The target is a histidine kinase from Komagataeibacter, possibly just one domain of it. The site is a mostly helical surface where exposed leucines and a methionine lie among charged and polar side chains. The binder is a nanobody, numbered sequentially along its chain. All structures and binding outcomes here are computed rather than measured.

Target sequence: MLSDNVNATPLPHHNRMIFMTSPARDSADTTDDRLRRHIHDIRGHLSPAMLRADSLALSRDERTRQAARDILAALDAATGELSAMRQLLAARKS

Starting nanobody: QVKLEESGGGLVQAGGSLRLSCAASGRTSSLRTIGWFRQTPGKERELVAAIIVILDTTHYADSVKGRFTISRDNAKSTVYLQMNSLKPEDTAVYYCAATLRGGVEWYWGPGTQVTVSS

Here is the predicted structure of the unmutated complex.
């Protein structure tokens, strides 16, 4: 069908003034909002895993404590990456 | 190393409220998890509520959901447990406990007694 105008760059029919075409910023904001939601959701998925791994560190069994140590190191690293992603998104707005 | 000191425990009638406080000092910038456990004689400590600091999320035991609220003071290294609608089953020693990033050690406060009378 006729889809060559999906770019949302309107041709103006100026009979005046003021208008202001939508800035591309609206589209970028929507994408950034989706990325923020993904970061939020991933943090929500990691949360119970981190709590469970902390709880494994209470075990009297040394092998279990070592597994907890390995898991927590990975989870600490993953949450660091998510924080870096949030910082990159914040920098895009400035 | 982190040091934890609880306060706010005591005796309260069923249906009442208490607010526990936990002051944390030391390497508090590295907190991973901080929260509250409780213990009755002859049983293991059970998790009551926790904040996962780096994820900014909270967790509650099913038995306290809707009645207890954990919170942190942003300006201080202090964590609170607001305990509403208390039941005799909530009687226990309540411990503040925490872990730090980069390790697996749990740090514990000395505990504070909460007693809920019928």
């Amino acid at each position: 069908m006729l889809s060559d105008n999906v770019n949302a760059t309107p041709l103006p029919h100026h009979n005046r003034m003021i208008f202001m075409t939508s800035p591309a910023r609206d589209s970028a904001d929507t994408t950034d909002d989706r990325l923020r939601r993904h970061i939020h959701d991933i943090r929500g998925h990691l949360s119970p895993a981190m709590l469970r791994a902390d709880s494994l560190a209470l075990s009297r069994d040394e092998r279990t404590r070592q597994a907890a140590r390995d898991i927590l190191a990975a989870l600490d690293a993953a949450t660091g990456e998510l924080s870096a992603m949030r910082q990159l998104l914040a920098a895009r707005k400035s | 190393q982190v040091k934890l000191e609880e306060s706010g425990g005591g005796l309260v009638q069923a249906g009442g409220s208490l607010r526990l406080s936990c002051a944390a000092s030391g390497r508090t910038s590295s907190l991973r998890t901080i929260g509250w456990f409780r213990q009755t004689p002859g049983k293991e400590r059970e998790l009551v509520a926790a904040i996962i600091v780096i994820l900014d999320t909270t967790h509650y035991a099913d038995s306290v959901k809707g009645r207890f609220t954990i919170s942190r003071d942003n300006a201080k290294s202090t964590v609170y447990l607001q305990m509403n609608s208390l039941k005799p089953e909530d009687t226990a020693v309540y411990y503040c406990a925490a872990t730090l990033r980069g390790g697996v050690e749990w740090y514990w406060g000395p505990g504070t007694q909460v007693t809920v009378s019928s």

Problem: Round 1 puts serine in place of Gly103, a CDR3 residue that only grazes the target's Leu72. Does a side chain help here?

Solution: The design ranks about level with the start, which remains the running best. The serine finds no lasting contact with the target.

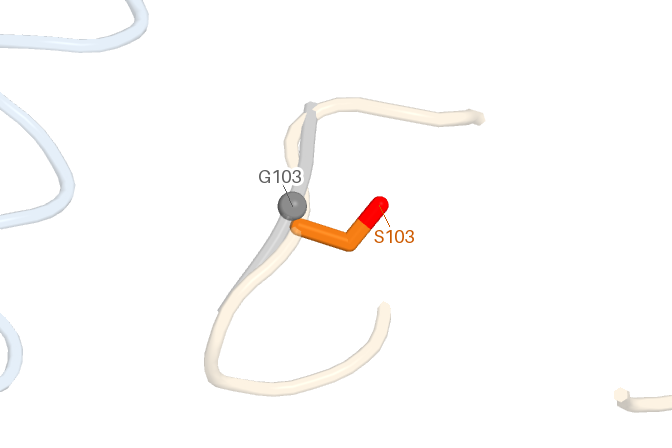
Serine in place of Gly103, with the old residue gray and the new one orange; target residues, blue in these close-ups, are too distant to appear. In every panel, a dashed line is a polar contact in that particular model; a bond that most other predictions lack is treated as absent in the text.

Problem: CDR3's Val104 rests against the target's Arg69 and Leu72. What does threonine in its place do?

Solution: Predicted binding hardly changes, and the start stays. Threonine has nearly valine's shape and keeps both contacts.

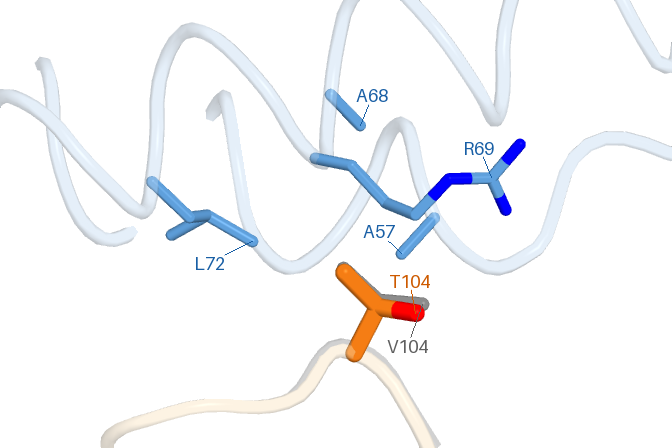
Threonine in place of Val104, near the target's Arg69 and Leu72.

Problem: How about leucine in place of CDR2's His59, which lies on the target's Leu51, together with tryptophan in place of Val104?

Solution: The pair ranks far worse and is dropped. The model cannot place this nanobody with confidence, and either mutation could be responsible.

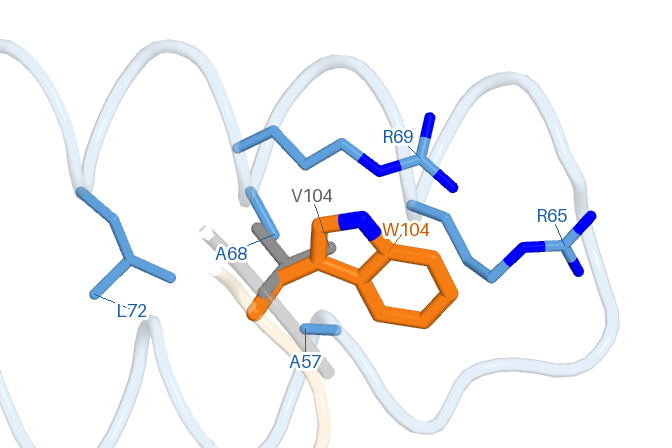
Tryptophan in place of Val104, near the target's Arg65, Arg69 and Leu72.

Problem: In CDR1, Arg32 forms salt bridges with the target's Asp54 and Asp76 and leans on its Met50 and Leu72. Thr33 hydrogen-bonds to the same Asp54. What happens with tyrosine in place of Arg32 and valine in place of Thr33?

Solution: This design scores far below the running best, with no reliable binding arrangement. Removing both a positive charge and a hydroxyl from beside the target's Asp54 is a plausible cause, though their effects cannot be separated.

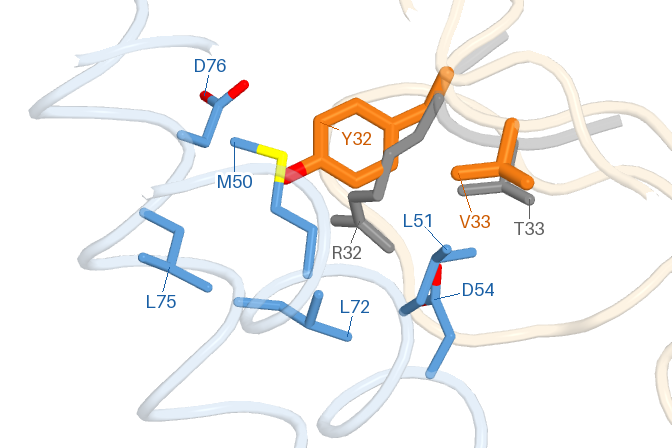
Tyrosine in place of Arg32 and valine in place of Thr33, near the target's Met50, Asp54 and Asp76.

Problem: Can histidine in place of Arg32, on its own, serve the same two target aspartates?

Solution: It is predicted to bind worse. Histidine touches only the target's Met50, and the nanobody's Thr99 also loses its hold on the target's Asp54. Shorter and mostly neutral, histidine probably cannot bridge the two acids.

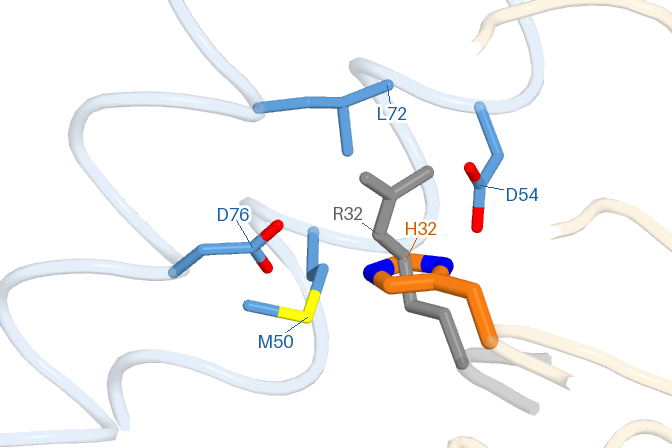
Histidine in place of Arg32, near the target's Met50, Asp54 and Asp76.

Problem: What does valine in place of His59 do against the target's Leu51?

Solution: The design ranks far worse, so the start stays. Valine still touches that leucine, and the contacts do not explain the drop.

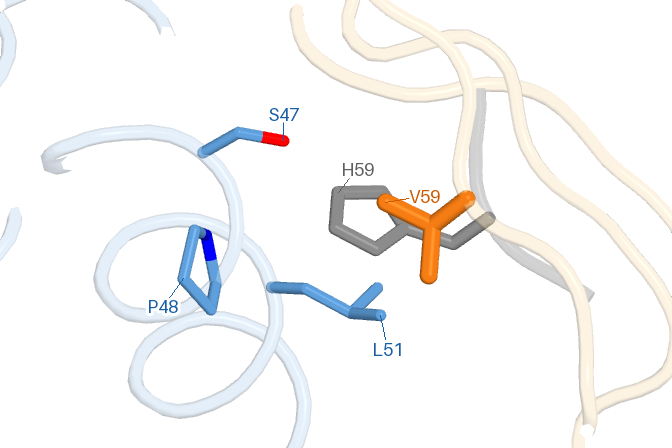
Valine in place of His59, near the target's Ser47, Pro48 and Leu51.

Problem: This round pairs histidine in place of the salt-bridging Arg32 with phenylalanine in place of Val104, beside the target's Arg69 and Leu72. How do they fare?

Solution: Together they score far below the running best, and the model settles on no convincing complex. The drop exceeds that of histidine alone, suggesting that the bulky ring adds to the trouble.

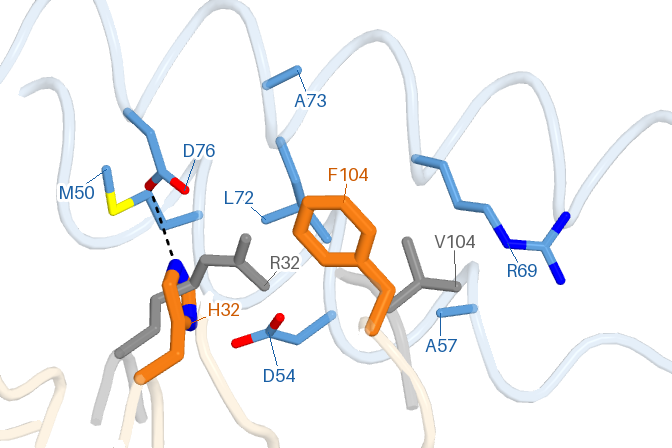
Histidine in place of Arg32 and phenylalanine in place of Val104, near the target's Asp54, Arg69, Leu72 and Asp76.

Problem: CDR3's Thr99 sits against the target's Asp54 and hydrogen-bonds to it. Does arginine in its place suit that acid?

Solution: Binding is predicted to be far worse, and the nanobody's placement becomes uncertain. The charges are complementary, but there may be no room for a long side chain where the nanobody's Arg32, Thr33 and Trp106 already converge.

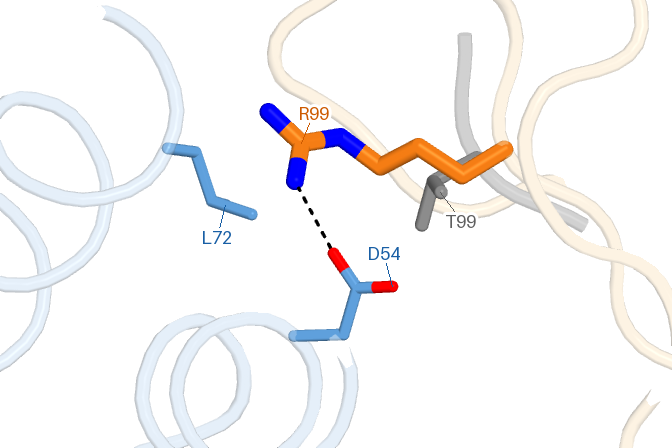
Arginine in place of Thr99, near the target's Asp54 and Leu72.

Problem: What about threonine in place of Arg32, the partner of the target's Asp54 and Asp76?

Solution: It ranks far worse, leaving the start as the running best. No dependable complex emerges. Like histidine and tyrosine, threonine lacks arginine's combination of reach and charge, which this spot appears to need.

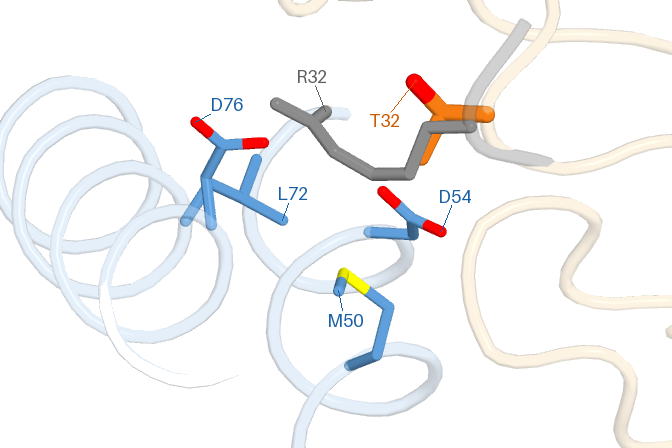
Threonine in place of Arg32, near the target's Asp54 and Asp76.

Problem: CDR2's Ile54 touches the target's Met50 and Thr79, and its backbone hydrogen-bonds to the target's Arg43. What does valine in its place do?

Solution: The design is predicted to bind better and becomes the running best. Valine keeps only the Thr79 contact, and the nanobody's Ile52 slips off the target's Leu51. These losses do not account for the gain, though a smaller side chain may fit more easily.

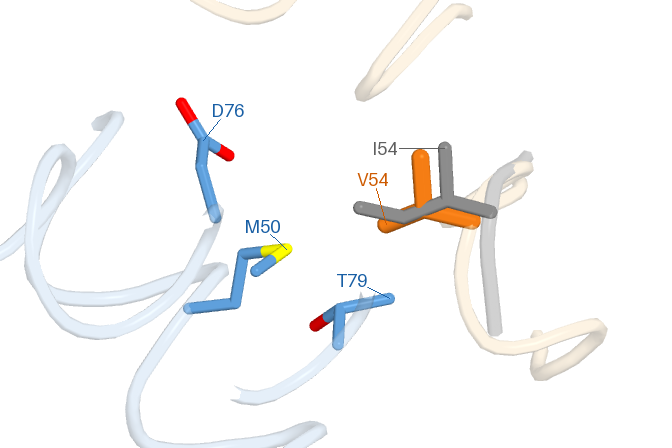
Valine in place of Ile54, near the target's Met50, Asp76 and Thr79.

Problem: CDR3's Arg101 lies against the target's Asp76. Does lysine in its place make a difference?

Solution: The ranking is essentially unchanged, so the Val54 design stays. Lysine only brushes the aspartate. The arginine had no salt bridge there, so perhaps there was little to lose.

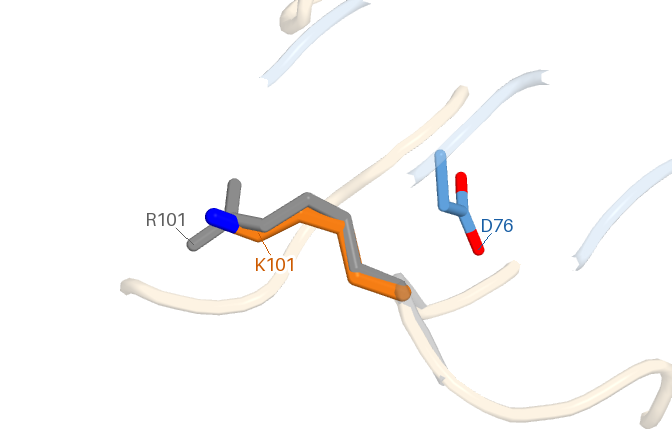
Lysine in place of Arg101, near the target's Asp76.

Problem: CDR2's Leu55 now nestles among the target's Arg43, Leu46, Ser47, Met50 and Thr79. What comes of threonine in its place, plus methionine in place of the peripheral Gly103?

Solution: The pair scores about even with the running best and is not kept. Threonine touches the target's Arg43 and hydrogen-bonds to its Ser47, while methionine finds no steady partner. The nanobody's Thr57 lets go of that serine, its Ile52 shifts from the target's Met50 to Leu51, and its Glu44 pairs with the target's Arg60. Gains and losses may cancel.

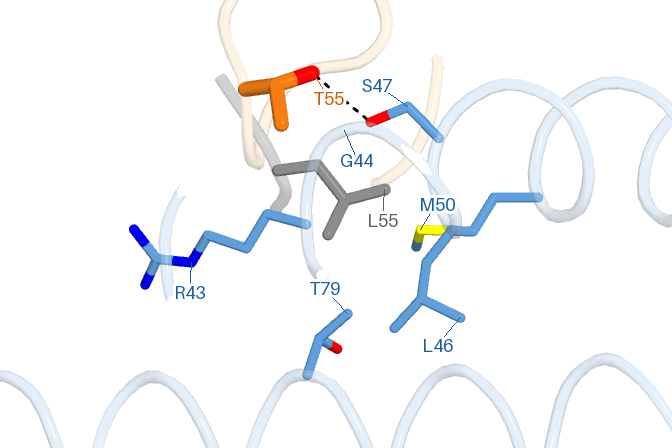
Threonine in place of Leu55, near the target's Arg43, Ser47 and Met50.

Problem: What happens with isoleucine in place of Arg101, beside the target's Asp76, and serine in place of Val104, beside its Arg69 and Leu72?

Solution: This design ranks better, and both mutations join the running best. Isoleucine still lies against the aspartate, while serine keeps only the Arg69 contact. The contacts offer no clear reason, and neither mutation can take the credit alone.

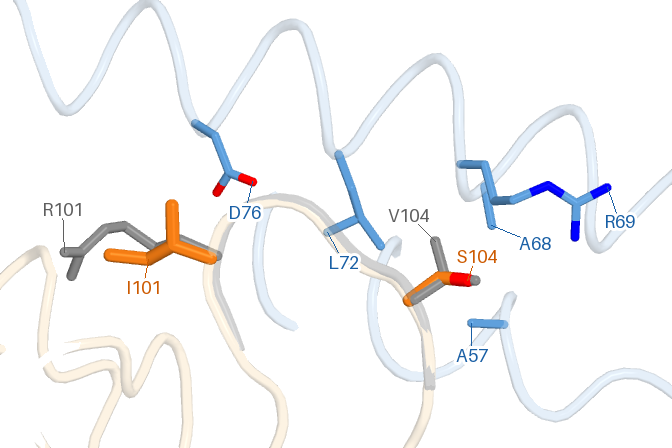
Isoleucine in place of Arg101 and serine in place of Val104, near the target's Arg69, Leu72 and Asp76.

Problem: CDR2's Thr57 touches and hydrogen-bonds to the target's Ser47. How does glycine in its place fare?

Solution: It scores above the running best and is carried forward. Glycine hardly reaches the serine, but the nanobody's Asp56 gains a salt bridge with the target's Arg43. Val54's backbone now hydrogen-bonds to that arginine too, and the nanobody's Ile52 regains the target's Leu51. Glycine's flexibility probably lets the loop settle more closely.

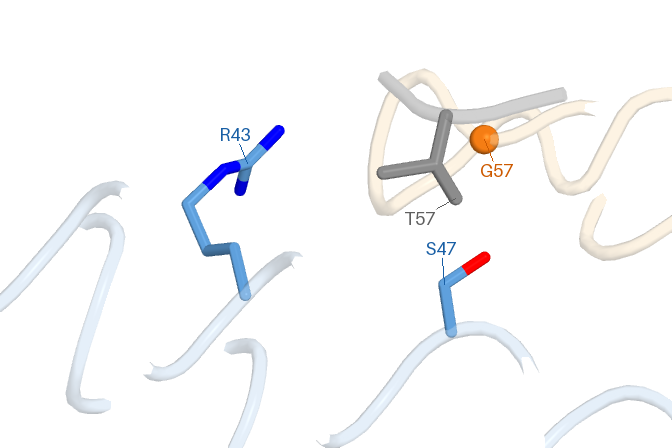
Glycine in place of Thr57, near the target's Arg43 and Ser47.

Problem: The nanobody's Val54 touches the target's Thr79 and bonds to its Arg43 through the backbone. What does aspartate in place of Val54 do?

Solution: Predicted binding is about the same, so valine stays. The backbone bond survives, needing no particular side chain, but the Thr79 contact goes. The nanobody's Ile52 and His59 pick up the target's Ser47, perhaps offsetting this and Glu44's lost salt bridge to the target's Arg60.

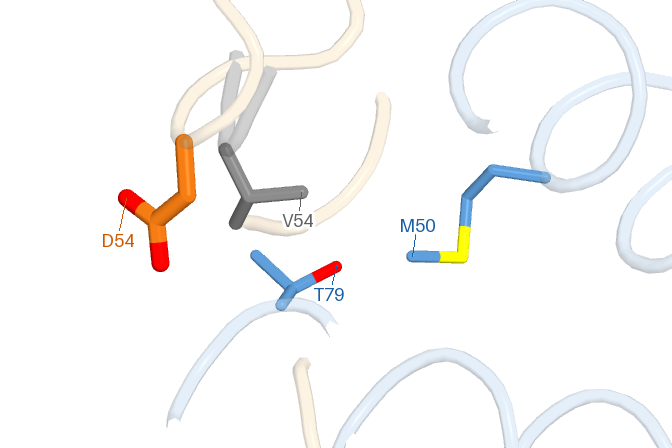
Aspartate in place of Val54, near the target's Met50 and Thr79.

Problem: Val54 and Leu55 both meet the target's Arg43 and Thr79, and the leucine also covers its Leu46, Ser47 and Met50. How do isoleucine in place of Val54 and tyrosine in place of Leu55 fare?

Solution: The pair ranks worse and is set aside. Both keep their contacts, tyrosine adds a hydrogen bond to the target's Thr79, and the nanobody's Ile52 and His59 reach the target's Ser47. However, the nanobody's Asp56 loses its salt bridge, possibly because the combined bulk shifts the loop.

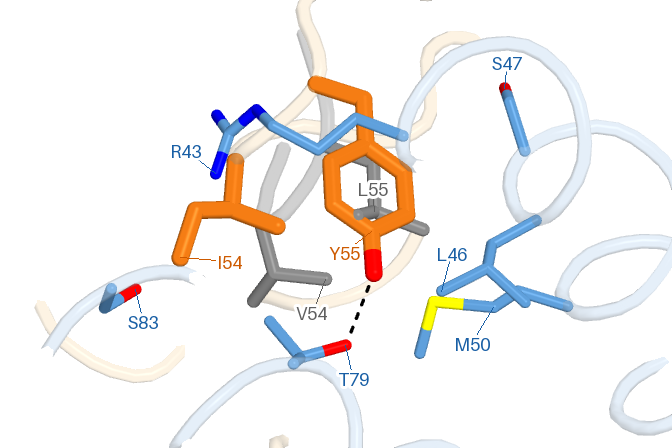
Isoleucine in place of Val54 and tyrosine in place of Leu55, near the target's Arg43, Met50 and Thr79.

Problem: The nanobody's Ser104 touches the target's Arg69. Does alanine in its place matter?

Solution: The two rank about equally, and serine stays. Alanine makes the same contact, so the hydroxyl seems dispensable.

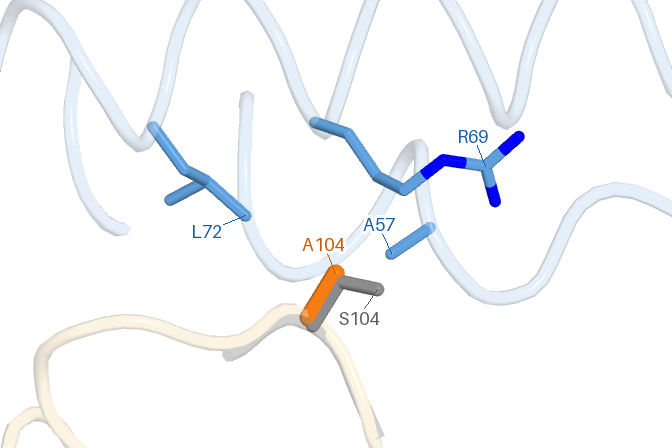
Alanine in place of Ser104, near the target's Arg69 and Leu72.

The overall best design comes from round 14 and carries Val54, Gly57, Ile101 and Ser104. It is predicted to bind far better than the start, with a confidently modelled interface.

Final nanobody: QVKLEESGGGLVQAGGSLRLSCAASGRTSSLRTIGWFRQTPGKERELVAAIIVVLDGTHYADSVKGRFTISRDNAKSTVYLQMNSLKPEDTAVYYCAATLIGGSEWYWGPGTQVTVSS

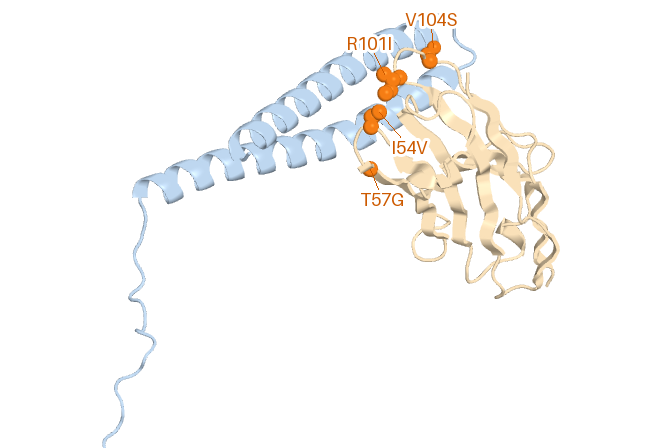
The final complex, with the target pale blue, the nanobody pale orange and the mutated side chains as orange spheres.

Above all, the predictions favor a binder that satisfies the target's Asp54 and Asp76. Arginine at nanobody position 32 bridges both, supported by the small hydroxyl side chains of Thr33 and Thr99 and by Gly102's backbone. Around them, the nanobody's Ile52 and Leu55 cover the target's Met50, its Leu47 and His59 meet the target's Leu51, and its Phe37, Trp106 and Trp108 gather on the target's Leu58.

In CDR2, the predictions favor valine over isoleucine at position 54 and glycine at 57, with Asp56 reaching the target's Arg43. In CDR3, position 101 needs no positive charge, and small side chains suit 104. They argue against replacing Arg32 or His59, putting arginine at 99, and probably adding large aromatic rings at 104.